# Side-chain edits in a minibinder against a Roizmanbacteria four-helix bundle protein

A tyrosine near the target's C-terminus marked one end of the binding site, a stretch of helical surface where aromatic and aliphatic side chains lay beside charged ones. The target was a four-helix bundle protein from Candidatus Roizmanbacteria, possibly a single domain of it.

Target sequence: MAVNIYKITSYERFKHDFNLKDQLRRSIVSISSNIAEGFGRKNNKEFVHFLRIARGSCSESITQIIIAEEIGYLSRKQRNDFEIELERLNNNIGKFITYLKKPKIINK

Starting 72-residue minibinder: DSDEEMARFLRDELDRLEREVENSPRWGYFKRLIKRVRRILENGDIPEAAAYLLSVFVRYAVYQAQRRRRSQ

This is the structural model for those sequences.
């Protein structure tokens, strides 16, 4: 058996890097999927429900990109740019939720 | 008024995104997506325009994270 310490270490590191990349892609896709799912329900209450889930996926993605920078997958510039856009996205979802929760005004 | 406020907000965000992508290699791609959202908004379909724009923002965030900085 010629198990090489460098090969085992490299394999485990590659495996961890692949898992983080995959987790980040899944959480990012989840943002889009929940927005589309909520819209497809044609119901504002359900839309708000799915948009809240999408906000959770934004927070998860922010955590994952911070870790990705710490382990060298993203540069500081990439993480900062990504984080700014995810925070903006999260805030914009919040504004849309507020809009959807307002009662319809009939006096117009 | 909440419809007008949301429509104004969406227009402002579309304008900001268009400025940010202006010098991007992916300008044409994002410009087409922005144009589609503007059409939806002009038709008065605010929930659809917002949902579409949010999805464009996800794509833009990913693009920003993947973009490699050159010395230019």
């Amino acid at each position: 058996m010629a198990v090489n310490i460098y090969k085992i270490t490299s394999y485990e590191r590659f495996k961890h890097d692949f898992n983080l990349k995959d987790q980040l892609r899944r959480s990012i896709v989840s943002i889009s999927s929940n927005i589309a799912e909520g819209f497809g329900r044609k119901n504002n209450k359900e839309f708000v429900h799915f948009l809240r889930i999408a906000r959770g996926s934004c927070s998860e993605s922010i955590t994952q990109i911070i870790i990705a920078e710490e382990i060298g997958y993203l540069s500081r510039k990439q993480r900062n740019d990504f984080e700014i856009e995810l925070e903006r996205l999260n805030n914009n979802i919040g504004k849309f939720i507020t809009y959807l929760k307002k009662p319809k005004i009939i006096n117009k | 008024d909440s419809d007008e406020e949301m429509a104004r907000f969406l227009r402002d965000e579309l304008d900001r995104l268009e400025r940010e992508v202006e010098n991007s290699p992916r300008w044409g791609y994002f410009k087409r997506l922005i144009k589609r959202v503007r059409r939806i908004l002009e038709n008065g379909d605010i929930p659809e325009a917002a949902a579409y724009l949010l999805s464009v923002f996800v794509r833009y965030a990913v693009y920003q994270a993947q973009r490699r900085r050159r010395s230019q």

All structures and binding effects described here were computed, and none was measured. The binder met the target mainly through its first and third helices. Each candidate was made from, and compared with, the best design so far, called the template.

## 1. Binder positions 47 and 69

Changing proline 47 to tryptophan and arginine 69 to tyrosine was predicted to be severely damaging. Pro47, in the binder's third helix, had only grazed an aromatic patch formed by the target's Phe39, Phe47, Phe96 and Tyr99. Arg69, in the loop after that helix, had formed a salt bridge with target Asp81. The candidate had no reliable binding position, so added bulk and lost charge could not be separated as causes.

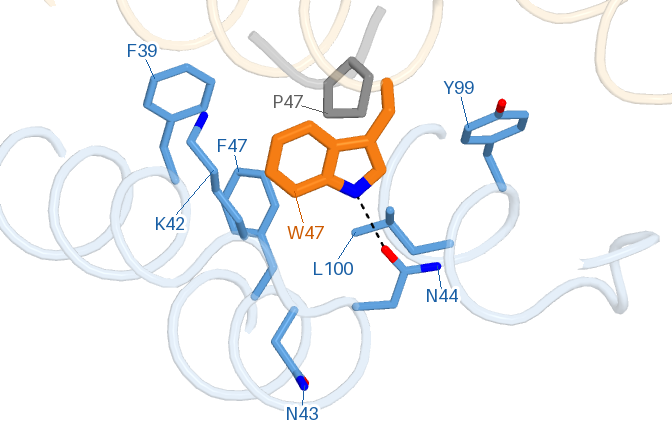
Proline 47 to tryptophan near target Phe39, Phe47 and Tyr99, with the old side chain in gray, the new one in orange and target residues in blue. Throughout, dashed lines are the polar contacts of just the one model drawn; the text goes by what most predictions agree on, which may be fewer bonds.

## 2. Binder positions 51 and 54

With alanine 51 to glutamine and leucine 54 to isoleucine, both in the third helix, the candidate came out far behind in the prediction. Gln51 kept the alanine's contact with target Phe39 and reached Ile35. Leu54 had rested against the target's Ile35, Leu89, Asn92 and Ile93, but isoleucine lost the latter two, and the binder shifted. A larger polar residue or a differently branched one may have fitted this hydrophobic surface poorly.

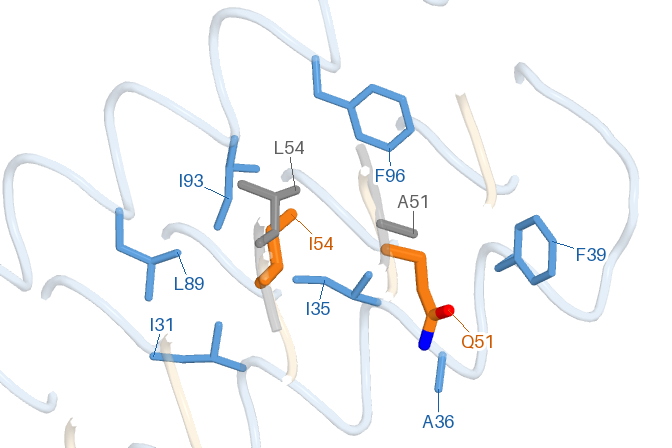
Alanine 51 to glutamine and leucine 54 to isoleucine, with target Ile35, Phe39, Leu89 and Ile93.

## 3. Binder positions 47 and 50

The third-helix edits proline 47 to tyrosine and alanine 50 to methionine were together computed to be unfavorable. Tyr47 lay against the target's Phe39, Phe47 and Leu100, while Met50 extended the alanine's contact with Phe96 to Tyr99 and Leu100. Binder Leu10 and Leu54 also gained target Phe96, although Leu54 left Leu89. This broader packing did not account for the decline.

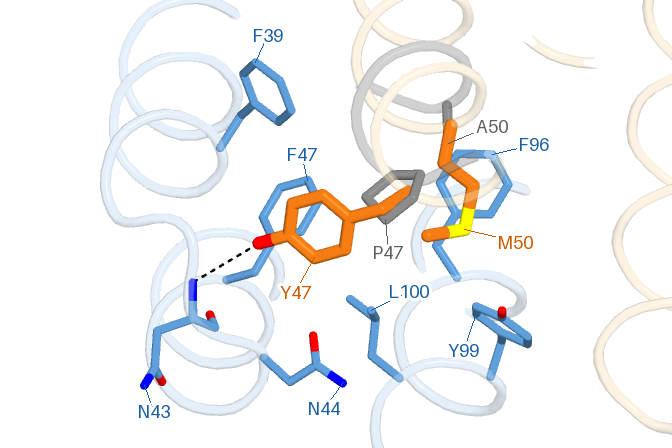
Proline 47 to tyrosine and alanine 50 to methionine, with target Phe39, Phe47, Phe96, Tyr99 and Leu100.

## 4. Binder positions 9 and 48

A candidate carrying phenylalanine 9 to valine and glutamate 48 to leucine was predicted to bind much worse. In the binder's first helix, Phe9 had covered target Asn92 and Lys95, which the shorter valine scarcely reached. In the third helix, Leu48 met target Phe39 as the glutamate had. Loss of the ring was the likelier cause, though it was not isolated.

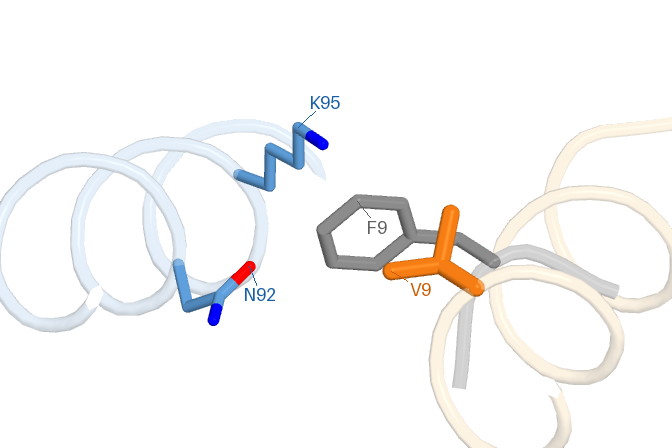
Phenylalanine 9 to valine, with target Asn92 and Lys95.

## 5. Binder positions 9 and 57

For phenylalanine 9 to threonine combined with phenylalanine 57 to tyrosine, the predicted effect was strongly negative. Thr9 lost target Asn92 and only brushed Lys95. In the third helix, Phe57 had been marginally in contact with target Leu89 and Asn92; tyrosine instead lay against Glu85 and Arg88 and hydrogen-bonded to Glu85. The new bond did not rescue the pair, which again suggested that a small side chain could not replace binder Phe9.

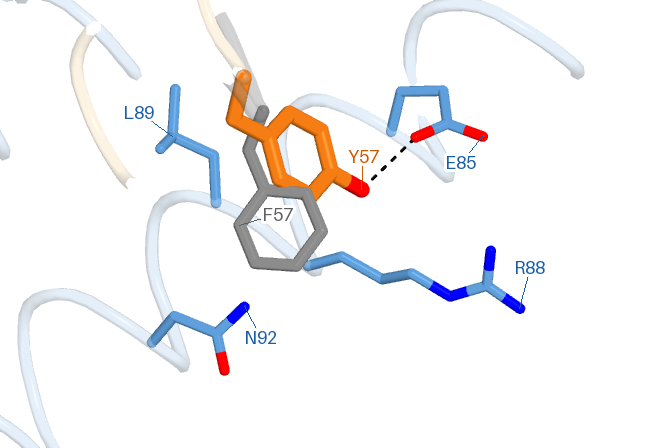
Phenylalanine 57 to tyrosine, with target Glu85, Arg88, Leu89 and Asn92.

## 6. Binder position 69

The single edit arginine 69 to leucine came out far behind in the prediction. This loop arginine had paired with target Asp81, despite also lying against the positively charged Lys77. Leucine gave up both for a hydrophobic contact with target Leu74. As with tyrosine in candidate 1, the charge was removed, so the salt bridge may have helped hold this end of the starting design.

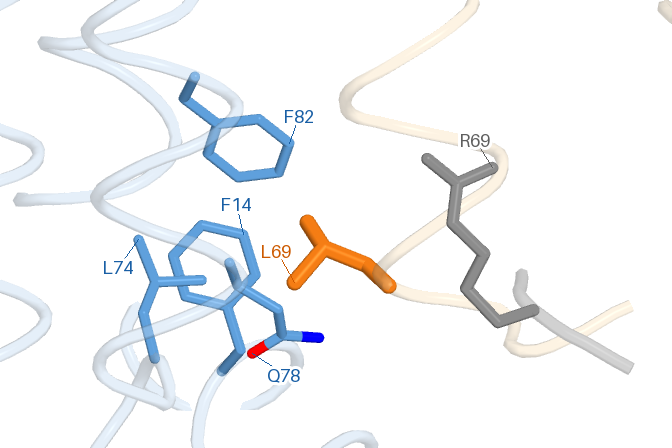
Arginine 69 to leucine near target Leu74, Gln78 and Phe82, with the old binder overlaid on the new pose.

## 7. Binder position 54

Changing leucine 54 to valine was predicted to be highly damaging. From the middle of the third helix, the leucine had reached target Ile35 on one helix and Leu89, Asn92 and Ile93 on another. With valine, no dependable complex was obtained. Valine and the isoleucine of candidate 2 both branch next to the backbone, so the site appeared to need leucine's more distant branch point.

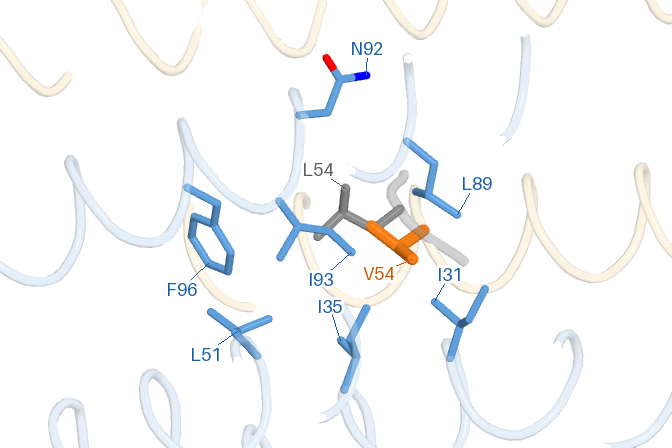
Leucine 54 to valine, with target Ile35, Leu89, Asn92 and Ile93.

## 8. Binder position 65

With alanine 65 to leucine, the candidate came out ahead in the prediction. Near the end of the binder's third helix, the alanine had touched only target Phe82. Leucine retained that contact, added the target's Ile65 and Leu74, and made a backbone hydrogen bond with Gln78. It probably filled hydrophobic space that a methyl group had left open. This candidate became the template.

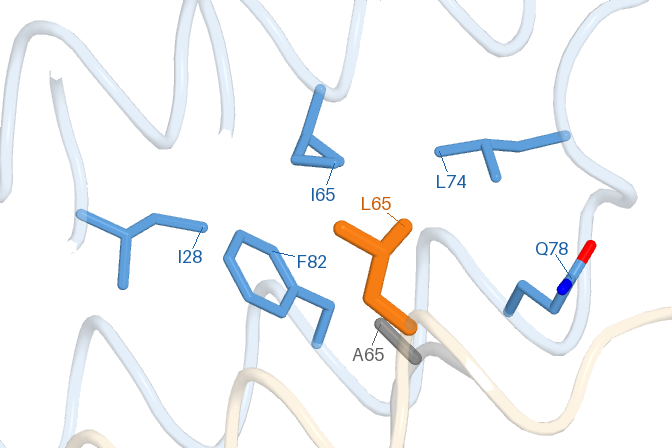
Alanine 65 to leucine, with target Ile65, Leu74, Gln78 and Phe82.

## 9. Binder position 13

The first-helix edit glutamate 13 to alanine was computed to be very unfavorable. Glu13 had lain against target Asn92 and hydrogen-bonded to it, whereas alanine made no persistent contact. Binder Arg16 also stopped packing against target Arg88. Gains elsewhere, including a salt bridge from binder Glu5 to target Lys95, did not compensate. The glutamate's bond seemed to help position the first helix.

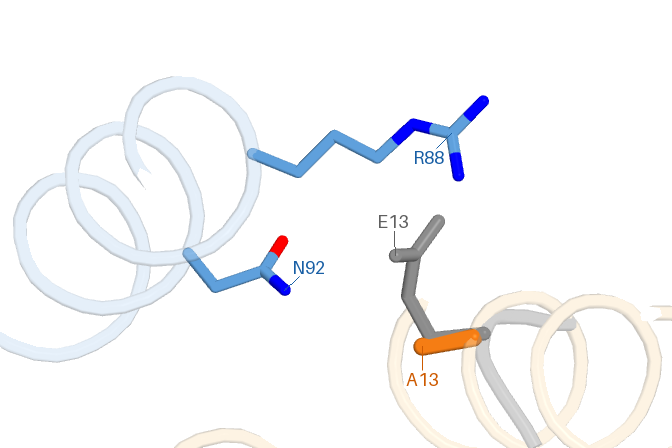
Glutamate 13 to alanine, with target Arg88 and Asn92.

## 10. Binder position 46

After the edit isoleucine 46 to asparagine, the binder was predicted to bind far worse. Both side chains, early in the third helix, touched target Tyr99, but a polar amide is probably a poorer cover for an aromatic ring than a branched hydrocarbon. Farther along, binder Leu54 and Leu65 lost target Leu89 and Ile65, respectively, while binder Arg68 gained a salt bridge with target Asp81.

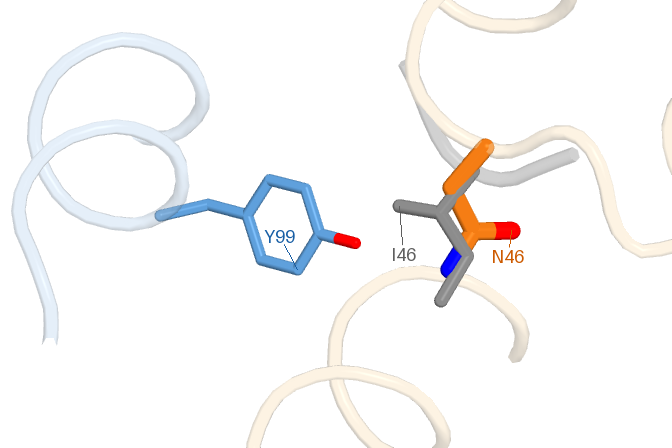
Isoleucine 46 to asparagine, with target Tyr99.

## 11. Binder position 58

The predicted effect of valine 58 to alanine was negative. Val58, one turn beyond Leu54 in the binder's third helix, had sat against target Ile31 and Leu89. Alanine only skimmed the target's Ile28, Ser32 and Leu89, and nearby contacts rearranged, with binder Ala61 leaving target Phe82. Removing two methyl groups presumably left this hydrophobic stretch underfilled.

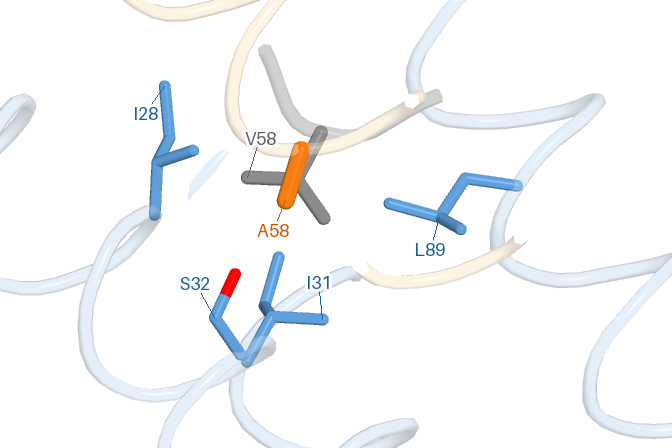
Valine 58 to alanine, with target Ile28, Ile31, Ser32 and Leu89.

## 12. Binder position 67

With arginine 67 to threonine, the candidate came out behind in the prediction. The arginine, late in the third helix, had made only a glancing contact with target Gln78, and threonine made no lasting one. The effect was probably indirect, as binder Leu65 exchanged the target's Ile65 and Leu74 for Leu24. Threonine's lower helix propensity may have unsettled this end.

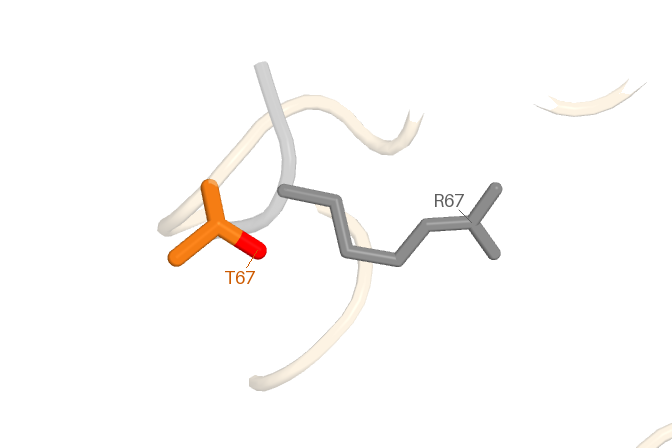
Arginine 67 to threonine, with the old binder overlaid on the new pose and no target residue near enough to be drawn.

## 13. Binder position 68

Changing arginine 68 to leucine was predicted to be tolerated, with little net change. At the end of the third helix, Arg68 had touched target Gln78 and lain near the like-charged Lys21. Leucine removed that pairing and packed against the target's Leu74, Gln78 and Phe82. Losses elsewhere, including binder Ala61 against target Phe82, may have offset these gains. The template kept its arginine.

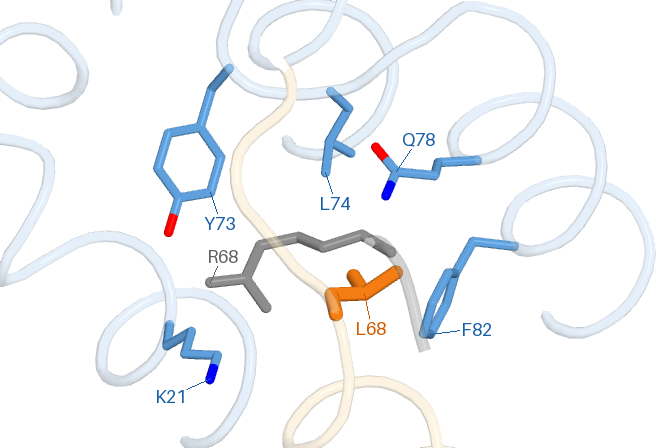
Arginine 68 to leucine, with target Lys21, Leu74, Gln78 and Phe82.

## 14. Binder positions 13 and 65

Together, glutamate 13 to aspartate and leucine 65 to glutamate were predicted to be severely damaging. The binder could not be placed with confidence. Aspartate may have been too short for the glutamate's bond to target Asn92, and Glu65 introduced a charge where leucine had met the target's Ile65, Leu74 and Phe82. Either edit, or both, could have been responsible.

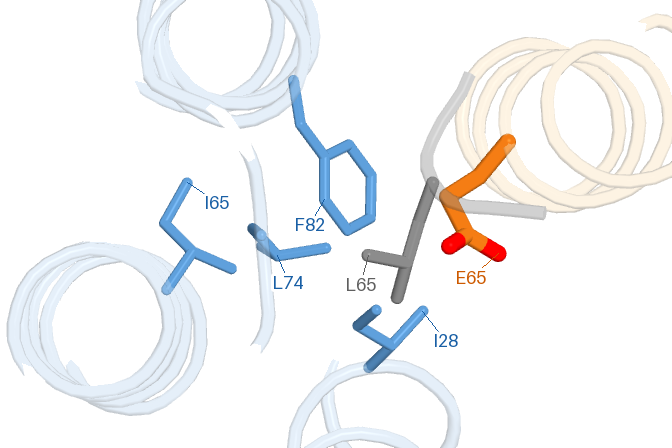
Leucine 65 to glutamate, with target Ile28, Ile65, Leu74 and Phe82.

## 15. Binder position 16

The edit arginine 16 to glutamine was computed to be about neutral. In the binder's first helix, Arg16 had lain against target Arg88 despite their like charges. Glutamine nearly lost this contact, and binder Phe57 moved against target Arg88. Reduced repulsion and altered packing may have balanced out, and the edit was not carried forward.

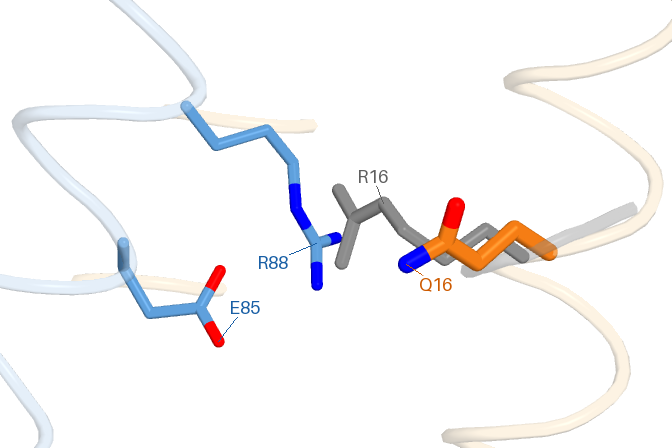
Arginine 16 to glutamine, with target Glu85 and Arg88.

## 16. Binder position 3

A candidate with aspartate 3 to tyrosine was predicted to bind much worse. At the start of the template's first helix, Asp3 had touched and hydrogen-bonded to target Tyr99 and formed a salt bridge with Lys104. The tyrosine variant yielded no convincing binding position. A bulky neutral ring could not supply the salt bridge, so a small acidic group appeared better suited to this end of the site.

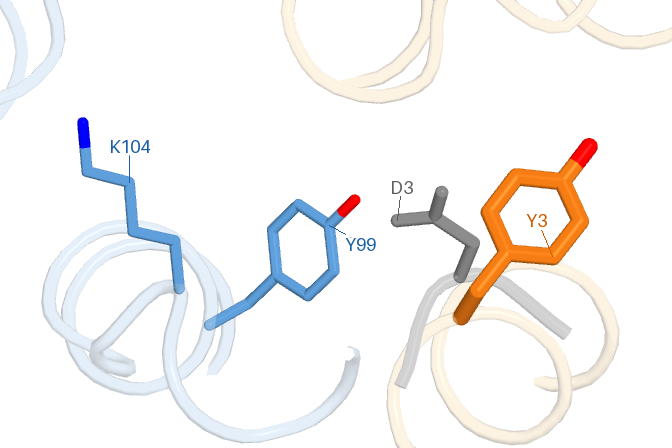
Aspartate 3 to tyrosine, with target Tyr99 and Lys104.

## 17. Binder positions 5 and 16

The first-helix pair glutamate 5 to isoleucine and arginine 16 to methionine came out behind in the prediction. Ile5 lost the glutamate's faint contact with target Lys102, while Met16 still lay against target Arg88. Because glutamine had been tolerated at binder position 16, removing that charge was an unlikely explanation by itself. Losing an acid near the target's lysines may have contributed, but neither edit was isolated.

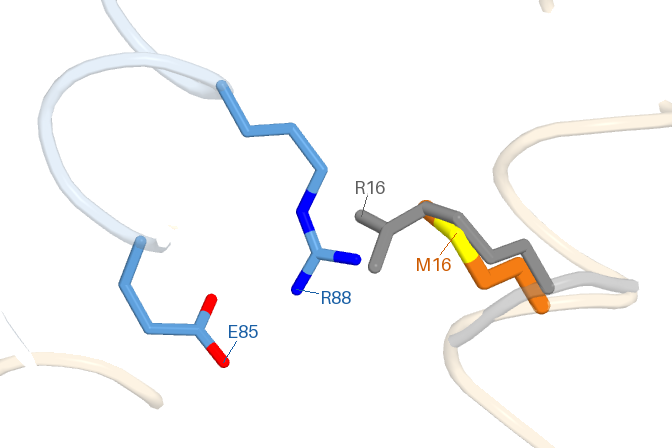
Arginine 16 to methionine, with target Glu85 and Arg88.

## 18. Binder position 48

Changing glutamate 48 to tyrosine left predicted binding essentially unchanged, and the template was retained. Both third-helix side chains rested against target Phe39, and no other contact changed. The position seemed to need no charge, which supported the inference that the loss of binder Phe9 had weighed more heavily in candidate 4.

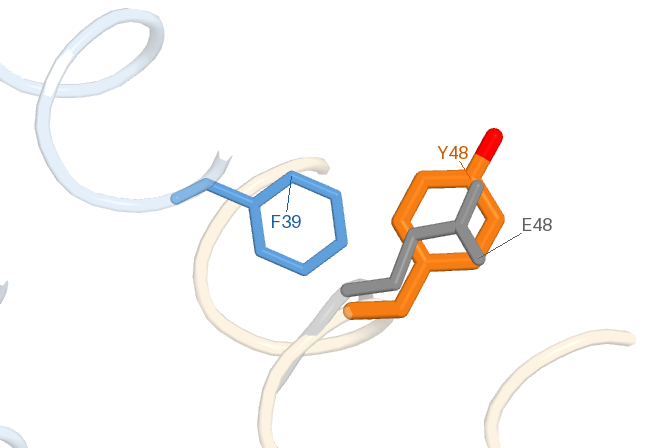
Glutamate 48 to tyrosine, with target Phe39.

## 19. Binder positions 47 and 61

The third-helix edits proline 47 to arginine and alanine 61 to isoleucine were together predicted to be advantageous. Where proline had hardly reached the target, arginine lay against its Phe39 and Phe47 and hydrogen-bonded to Asn44 and the Phe39 backbone. A flexible chain with a polar tip may have suited this edge better than the rings tried earlier.

Ile61 exchanged the alanine's contact with target Phe82 for Ile28, Glu85, Leu86 and Leu89, plausibly filling space between the helices. Binder Glu13 also gained a salt bridge with target Arg88. Neither edit could be credited alone, and both were carried forward.

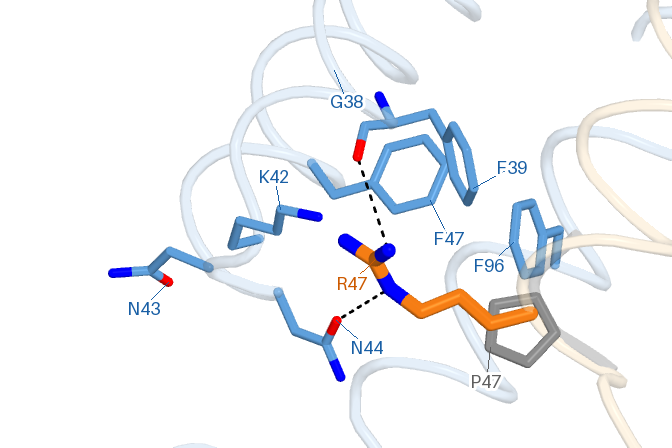
Proline 47 to arginine, with target Phe39, Asn44, Phe47 and Phe96.

## The resulting design

Candidate 19 was the best design overall, combining proline 47 to arginine, alanine 61 to isoleucine and alanine 65 to leucine. It came out far ahead of the starting design in the prediction, with a confidently modelled interface.

Final sequence: DSDEEMARFLRDELDRLEREVENSPRWGYFKRLIKRVRRILENGDIREAAAYLLSVFVRYIVYQLQRRRRSQ

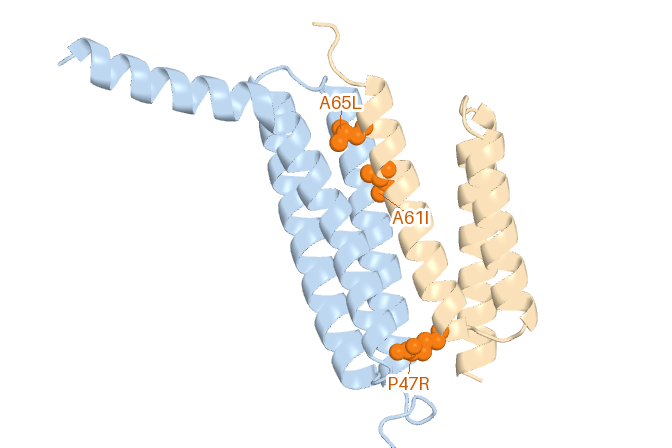
The final complex, with the target in pale blue, the binder in pale orange and side chains that differ from the start as orange spheres.

## What the predictions favored

The predictions favored a hydrophobic ridge along the binder's third helix. This comprised Ile46 against target Tyr99, Leu54 against Ile35 and Ile93, Val58 against Ile31 and Leu89, and Leu65 beside Phe82. Ile61, between target Ile28 and Leu86, extended the ridge, and Arg47 added hydrogen bonds by the target's Phe39 and Asn44, although these two were favorable only as a tested pair.

On the binder's first helix, the predictions favored Asp3 by target Tyr99 and the long acidic Glu13 by Asn92 and Arg88. They probably also favored the Phe9 ring over target Asn92 and Lys95. Binder arginines 67 and 69 were better retained, although Arg69 ultimately lay against target Lys21 rather than Asp81. Binder positions 16, 48 and 68 each tolerated a substitution without gain.

The changes to avoid were shortening or reshaping Leu54, shrinking Val58, making the ridge polar and removing the acids at binder positions 3 and 13. Candidates with aromatic rings at binder position 47 also fell behind, though always with a second edit, and added contacts alone did not ensure better predicted binding.